Tuning an antibody against a right-handed beta helix

The starting design is an antibody Fv, a pair of heavy and light variable domains, modelled against mostly loop residues of a right-handed beta helix domain-containing protein from Actinomycetes. Every structure here is computed, and every effect on binding is a call made from those predictions, with nothing measured.

Target: MTVRTGSFAGGSIQVVQGGSARVIRSEITHDILFDENNGAISASRNEIGGNLQAFQNTGGVSISRNVIDGNLQCKENVPAPTGGGNIVQGEKEDQCENL

Starting design: VH: QVQLVQSGAEVKKPGASVKVSCKASGYGSIIKFVSWVRQAPGQGLEWMGVINIDGDAEYAQKLQGRVTMTTDTSTSTAYMELRSLRSDDTAVYYCARDTYKGFDVWGQGTTVTVSS VL: DIQMTQSPSSLSASVGDRVTITCRASEDIDEDVSWYQQKPGKAPKLLIYAADKLQTGVPSRFSGSGSGTDFTLTISSLQPEDFATYYCQQGYDDYTFGQGTKLEIK

Co-folded model of the target and the binder:
């Protein structure tokens, strides 16, 4: 799944038990969820009104320079998520505490 | 509405350092990412790096080790320091608001001249 | 590094002409291209972002297109105030600018 540069989503984005996903330079009103995916996952340079969540992904997760009004939550991803420079109004949690 | 105002022109000798400031002003302005771009005389634009409001910076590979970017949130000011100056560092240095739409607000530029 | 190559380096055109400037990326960058106008002695001004989206306050004679590696900026009816240098910029992996295209008005 790819959310192309400059997109607007008026709700949440959920990518569950899928392959790859890429969300780039887009505005998302609510949450982004990446759960149990086996391909490459990336979210970069987005403005997210809710949480960004990455759980149990196995294809690699990259999270960079997003603006997140909620929390950045990352659990049980293998390998652990990479990236950095995110601005998080809430908490940077678990595997993403230093991103 | 948002404006970026940079510090004044600098003349430096090779080996010195320069620190350029970029102050954000305007009603309701919060600048989350500031990028720095330079332009040598008669040349194109070269990206130098980006810093976020939390002080996390990433630098262009060619400048790694010579550049430091910082922020002071209490004054809404970003700083770029370039060390070990060479004559080919002579350029106009710009700060820009860095958003998902691109660089939509630019400072007026700061001329730095490096000469013996 | 992703390289951006602009064509042409310079061109001359008359008021009212349709002008096209191209930019080619060294690898697939989706739609992550911005276009800037710079007049002598001034900071660049954002015209187009996300390859084809017009920045607020920019005249509708400016348009952008492209995806992947090949991108264009078009001015549908050239005006005297459009004399400037134009730059493309990729934002897919950090930032790289094209070398610029100088547009001269006859």
């Amino acid at each position: 799944m790819t959310v192309r540069t400059g997109s607007f989503a008026g709700g949440s984005i959920q990518v569950v038990q899928g392959g790859s996903a890429r969300v780039i330079r887009s505005e998302i009103t609510h949450d982004i969820l990446f759960d149990e995916n086996n391909g490459a996952i990336s979210a970069s340079r987005n403005e997210i009104g809710g949480n960004l969540q990455a759980f149990q992904n196995t294809g690699g997760v990259s999270i960079s320079r997003n603006v997140i009004d909620g929390n950045l939550q990352c659990k049980e991803n293998v390998p652990a998520p990479t990236g950095g420079g995110n601005i998080v109004q809430g908490e940077k949690e678990d595997q993403c505490e230093n991103l | 509405q948002v404006q970026l105002v940079q510090s004044g022109a600098e003349v430096k000798k090779p080996g010195a350092s320069v620190k350029v400031s970029c102050k954000a002003s305007g009603y309701g302005s919060i600048i989350k990412f500031v990028s720095w771009v330079r332009q040598a005389p008669g040349q194109g634009l070269e990206w130098m790096g980006v810093i976020n409001i939390d002080g996390d910076a990433e630098y262009a590979q060619k400048l790694q080790g010579r550049v430091t970017m910082t922020t002071d949130t209490s004054t809404s000011t970003a700083y770029m320091e370039l060390r070990s100056l060479r004559s080919d560092d002579t350029a106009v240095y710009y700060c820009a608001r860095d958003t998902y739409k691109g660089f939509d607000v630019w400072g007026q530029g700061t001329t730095v001249t490096v000469s013996s | 590094d992703i390289q951006m190559t602009q064509s042409p380096s310079s061109l001359s055109a008359s008021v009212g002409d349709r002008v096209t400037i191209t930019c080619r990326a060294s690898e697939d960058i989706d739609e992550d291209v911005s276009w800037y106008q710079q007049k002598p002695g001034k900071a660049p001004k954002l015209l187009i972002y996300a390859a084809d989206k017009l920045q607020t306050g920019v005249p509708s004679r400016f348009s952008g297109s492209g995806s992947g590696t090949d991108f264009t900026l078009t001015i549908s009816s050239l005006q005297p105030e459009d004399f400037a240098t134009y730059y493309c910029q990729q934002g897919y992996d950090d930032y790289t600018f094209g070398q610029g295209t100088k547009l001269e008005i006859k």

Numbering runs sequentially along each chain, without an antibody scheme. Binder residues are marked heavy or light, and all others belong to the target.

Heavy CDRs 1 and 2 cover a hydrophobic patch at V67 and I87. Much of the remaining site is rich in arginine: light E31 pairs with R4, light D30 with R22, light D32 with R25, heavy D98 with R45, and both heavy E58 and light D94 with R65. Each mutant is compared with the baseline, the best design so far.

What happens with heavy F33R + light D94S, where the phenylalanine rests on R65 and I87 and the aspartate pairs with R65? The mutant ranks worse. Heavy R33 keeps that packing and hydrogen bonds to the G85 backbone, but brings positive charge close to R45. Light S94 trades its salt bridge for a backbone hydrogen bond to R45. Repulsion and the lost bridge could both contribute.

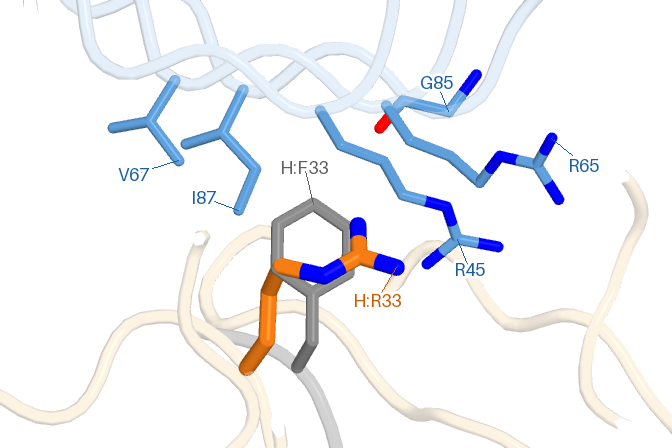
Heavy F33R near R45, R65 and I87, with the old side chain gray, the new one orange and target residues blue. Each close-up shows one of several predicted models, with close polar atoms joined by dashes; some don't hold up in repeat predictions, and the text doesn't count them.

How does heavy F33W fare at that same contact with R65 and I87? It is predicted to weaken binding. Tryptophan keeps both partners and adds G85, so lost contact is not the explanation. Both replacements reach farther than phenylalanine, which may suggest limited room.

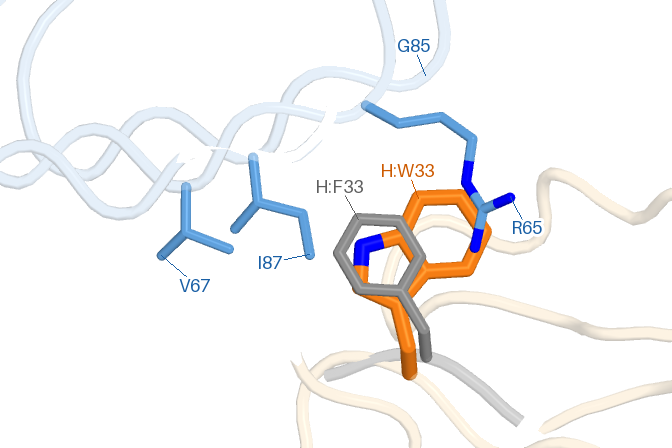
Heavy F33W beside R65, V67, G85 and I87.

What about heavy I53M, where isoleucine lies against I87? The edit is predicted to be neutral. Methionine also packs on I87, so either hydrophobic side chain seems to serve.

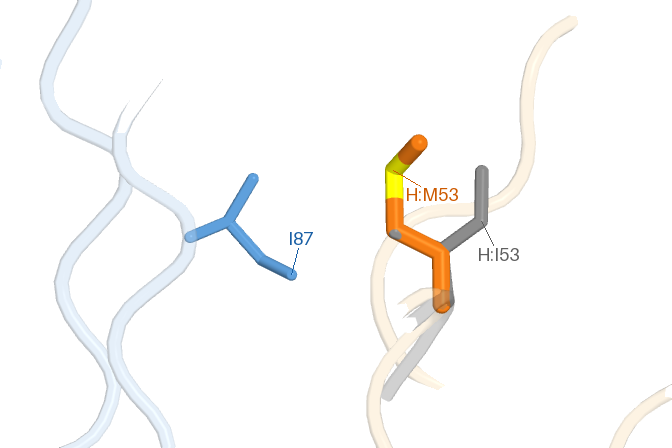
Heavy I53M beside I87.

Heavy K32 lies across V67 and I87, and light E31 pairs with R4. What does heavy K32Y + light E31H do? This mutant ranks better and becomes the baseline. Tyrosine covers the same patch, where a ring plausibly fits better than a charged lysine. Histidine packs on R4, which finds a new salt bridge with light D52. Neither edit can be credited alone.

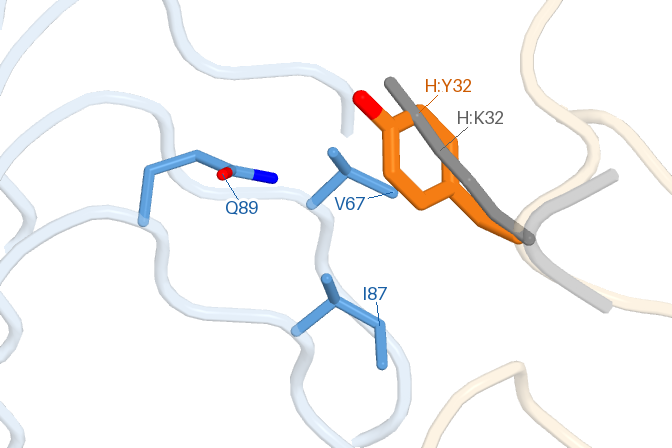
Heavy K32Y with V67, I87 and Q89.

Heavy D56 only grazes G85, while light D32 touches T5 and pairs with R25. How does heavy D56N + light D32A compare? The pair is predicted to strengthen binding and is carried forward. Asparagine settles against G85, and alanine merely brushes T5. Meanwhile, light Y92 gains packing on I24, and heavy Y100 a backbone hydrogen bond to R25. Shedding two charges may make the interface cheaper to bury, although the edits' separate shares are unknown.

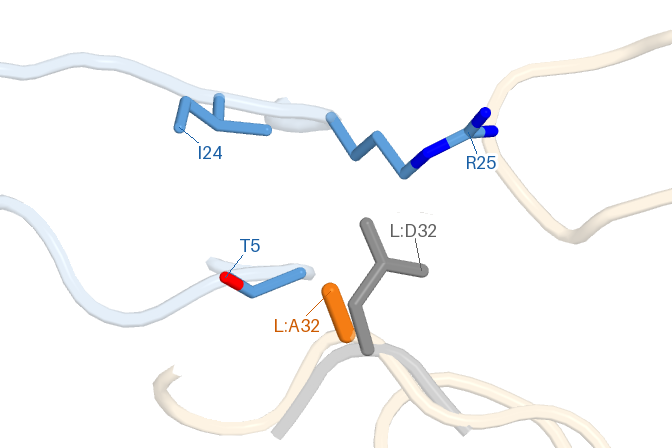
Light D32A near T5, I24 and R25.

What follows from light Y95L, given that the tyrosine hydrogen bonds to R25 and R45 and packs on R25? It is predicted to improve binding, so leucine joins the baseline. It packs on R45, while heavy D98 gains a salt bridge with R25 and heavy F33 regains contact with I87. The smaller side chain may let the arginines and their neighbors settle more favorably.

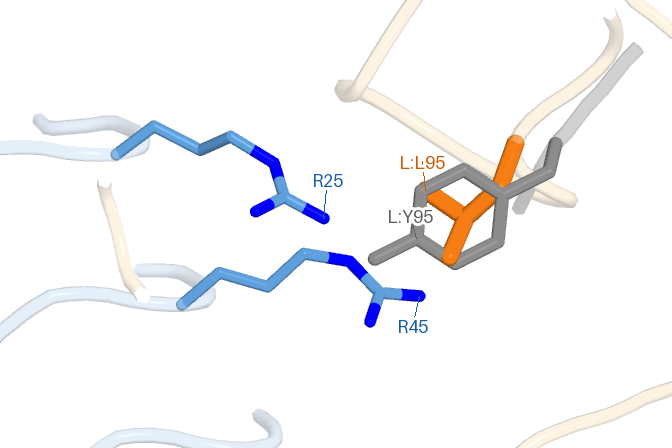
Light Y95L with R25 and R45.

Heavy Y100 spans R25, S26, E27 and E47, hydrogen bonding to E27. What is the effect of heavy Y100T? The ranking hardly moves, and the baseline stays. Threonine still packs on R25 and E47, and its backbone hydrogen bonds to R25. The large ring appears dispensable, even though the bridge from heavy D98 to R25 also disappears.

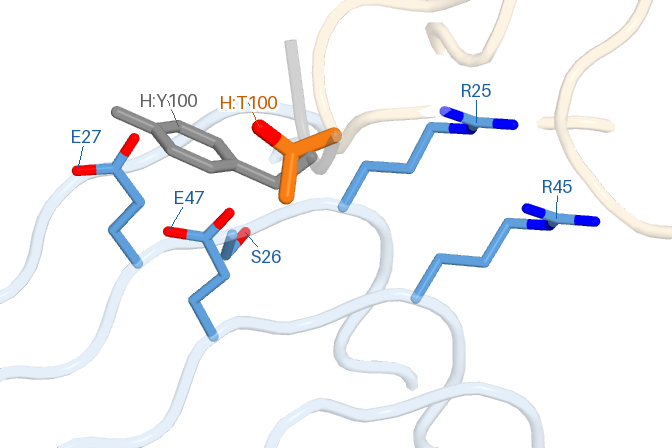
Heavy Y100T among R25, S26, E27 and E47.

How does light K53Q turn out, when the lysine only skims S7? It is predicted to be deleterious. Glutamine makes just a glancing contact with R4. Farther away, heavy D98 loses its bridge to R25 and heavy Y100 loses packing on S26 and E27. The local contacts do not explain the result.

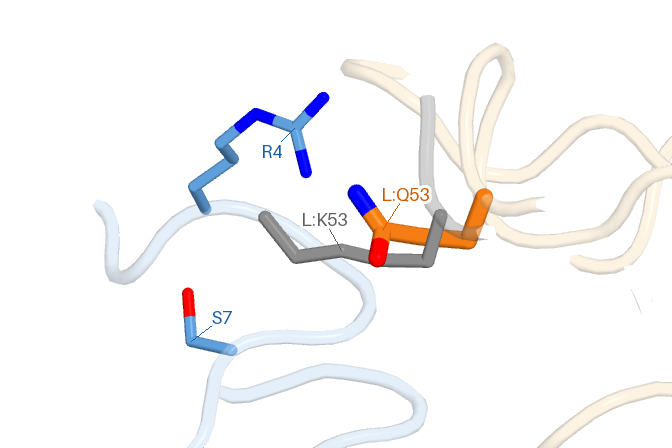
Light K53Q near R4 and S7.

Heavy D98 pairs with R25, and light L95 rests on R45. What comes of heavy D98S + light L95I? The mutant ranks far worse. The pose shifts, serine only brushes E27 and E47, and isoleucine finds no stable partner. Losing both arginine contacts probably unsettles the center of the interface, but the edits cannot be separated.

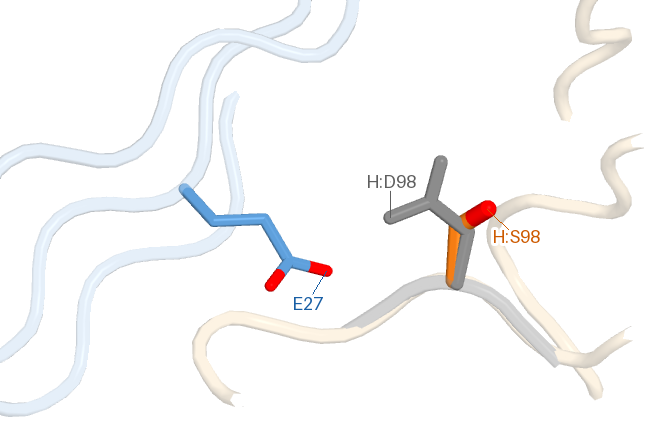
Heavy D98S near E27, with the old binder laid onto the new pose.

And light I29F, at a residue that barely reaches R22? Predicted binding is essentially unchanged. Phenylalanine only grazes R22 and I24, suggesting that this position offers little direct grip.

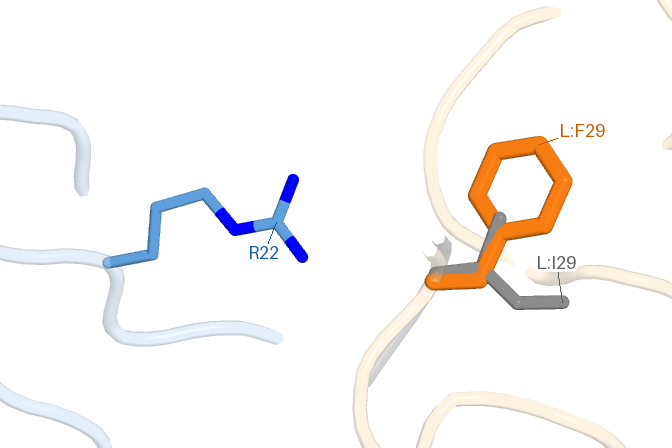
Light I29F near R22.

In the baseline, heavy Y32 covers V67 and I87 and hydrogen bonds to Q89. What does heavy Y32F change? It ranks about the same. The ring keeps its packing without the hydrogen bond, so hydrophobic coverage probably matters more than the hydroxyl.

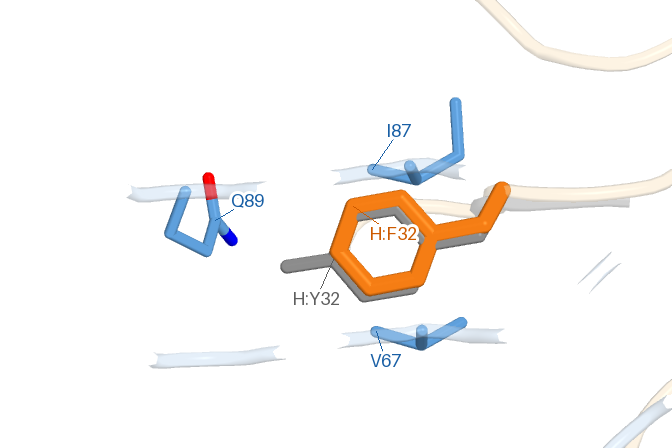
Heavy Y32F with V67, I87 and Q89.

What about heavy D98N + light L95Q, which replaces the aspartate paired with R25 and the leucine against R45? It is predicted to impair binding severely. Asparagine barely meets R25 and R65, and glutamine holds no lasting contact. Light D94 gains bridges to R25 and R45, evidently without compensating. As with serine and isoleucine, the loss could stem from the missing charge, the missing leucine packing, or both.

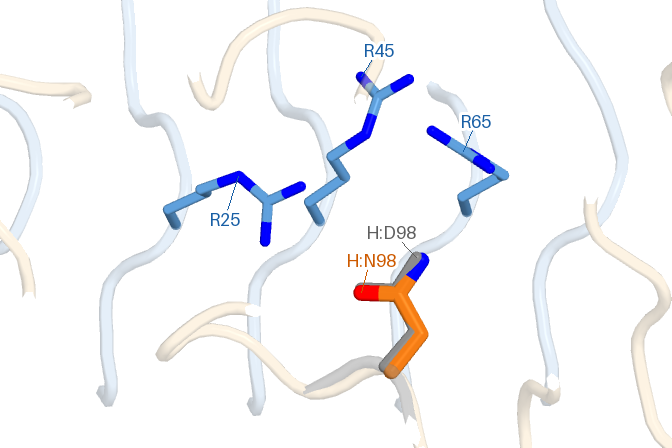
Heavy D98N near R25, R45 and R65.

How does heavy Y100F compare, with the tyrosine lying along R25, S26, E27 and E47 and hydrogen bonding to E27? The predicted effect is neutral. Phenylalanine preserves the packing and gives up the hydrogen bond. Together with the threonine result, this points to a tolerant position.

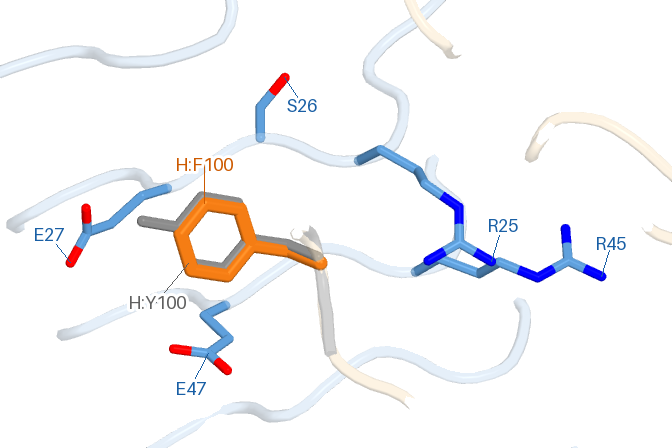
Heavy Y100F among R25, S26, E27 and E47.

Heavy T99 hydrogen bonds to R25 through its backbone, and heavy G102 scarcely touches that arginine. Where does heavy T99N + G102D land? It ranks worse. Asparagine keeps the backbone bond and aspartate adds packing and a salt bridge to R25, but the heavy Y32 bond to Q89 and the light D28 bridge to R4 are lost. Those also vanish in the neutral heavy Y100T mutant, so the contacts give no clear cause. Replacing glycine might strain the loop.

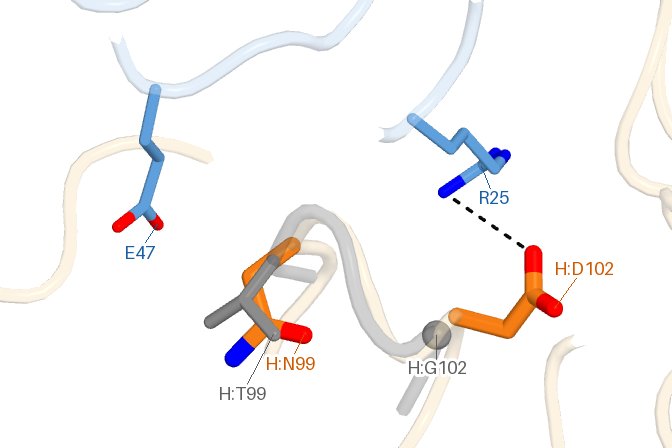
Heavy T99N + G102D near R25 and E47.

What results from heavy D98P + light A50V, where the aspartate pairs with R25 and the alanine just brushes S7? The mutant ranks far worse. No reliable pose emerges, so its contacts cannot be read. Proline removes the charge and constrains the backbone, which could disrupt heavy CDR3, though valine may share the blame.

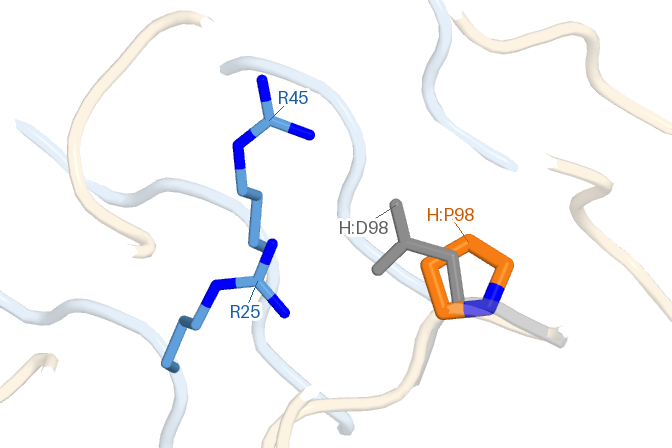
Heavy D98P near R25 and R45, with the mutant laid onto the earlier design's pose.

The best design overall carries heavy K32Y + D56N and light E31H + D32A + Y95L. It ranks far better than the start, and its interface is predicted with confidence.

Final design: VH: QVQLVQSGAEVKKPGASVKVSCKASGYGSIIYFVSWVRQAPGQGLEWMGVINIDGNAEYAQKLQGRVTMTTDTSTSTAYMELRSLRSDDTAVYYCARDTYKGFDVWGQGTTVTVSS VL: DIQMTQSPSSLSASVGDRVTITCRASEDIDHAVSWYQQKPGKAPKLLIYAADKLQTGVPSRFSGSGSGTDFTLTISSLQPEDFATYYCQQGYDDLTFGQGTKLEIK

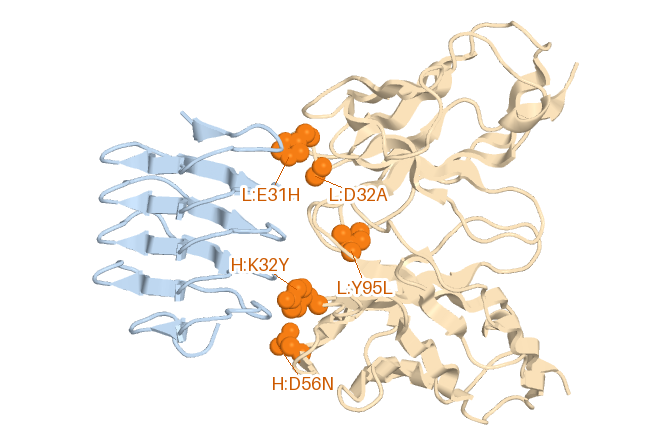
The final complex, with the target pale blue, the binder pale orange and side chains that differ from the start as orange spheres.

The predictions favor a binder that covers V67 and I87 with hydrophobic side chains: tyrosine or phenylalanine at heavy 32, phenylalanine at heavy 33, and isoleucine or methionine at heavy 53. They also favor acids at particular places along the arginines. In the best model, light D28 and D30 meet R4 and R22, heavy E58 meets R45 and R65, and heavy D98 meets R25. Leucine at light 95 packs on R45, and the backbones of heavy T99 and light G91 hold R25. Heavy 100 and light 29 tolerate the changes tried.

More acid is not automatically preferred, since the gains include histidine at light 31, alanine at light 32 and asparagine at heavy 56, each replacing a carboxylate as part of a pair of edits. The predictions argue against longer side chains at heavy 33, glutamine at light 53, and the combined edit at heavy 99 and 102. Above all, they favor keeping heavy D98 alongside light L95: every mutant that replaces this aspartate ranks far worse, although each also carries a light chain edit.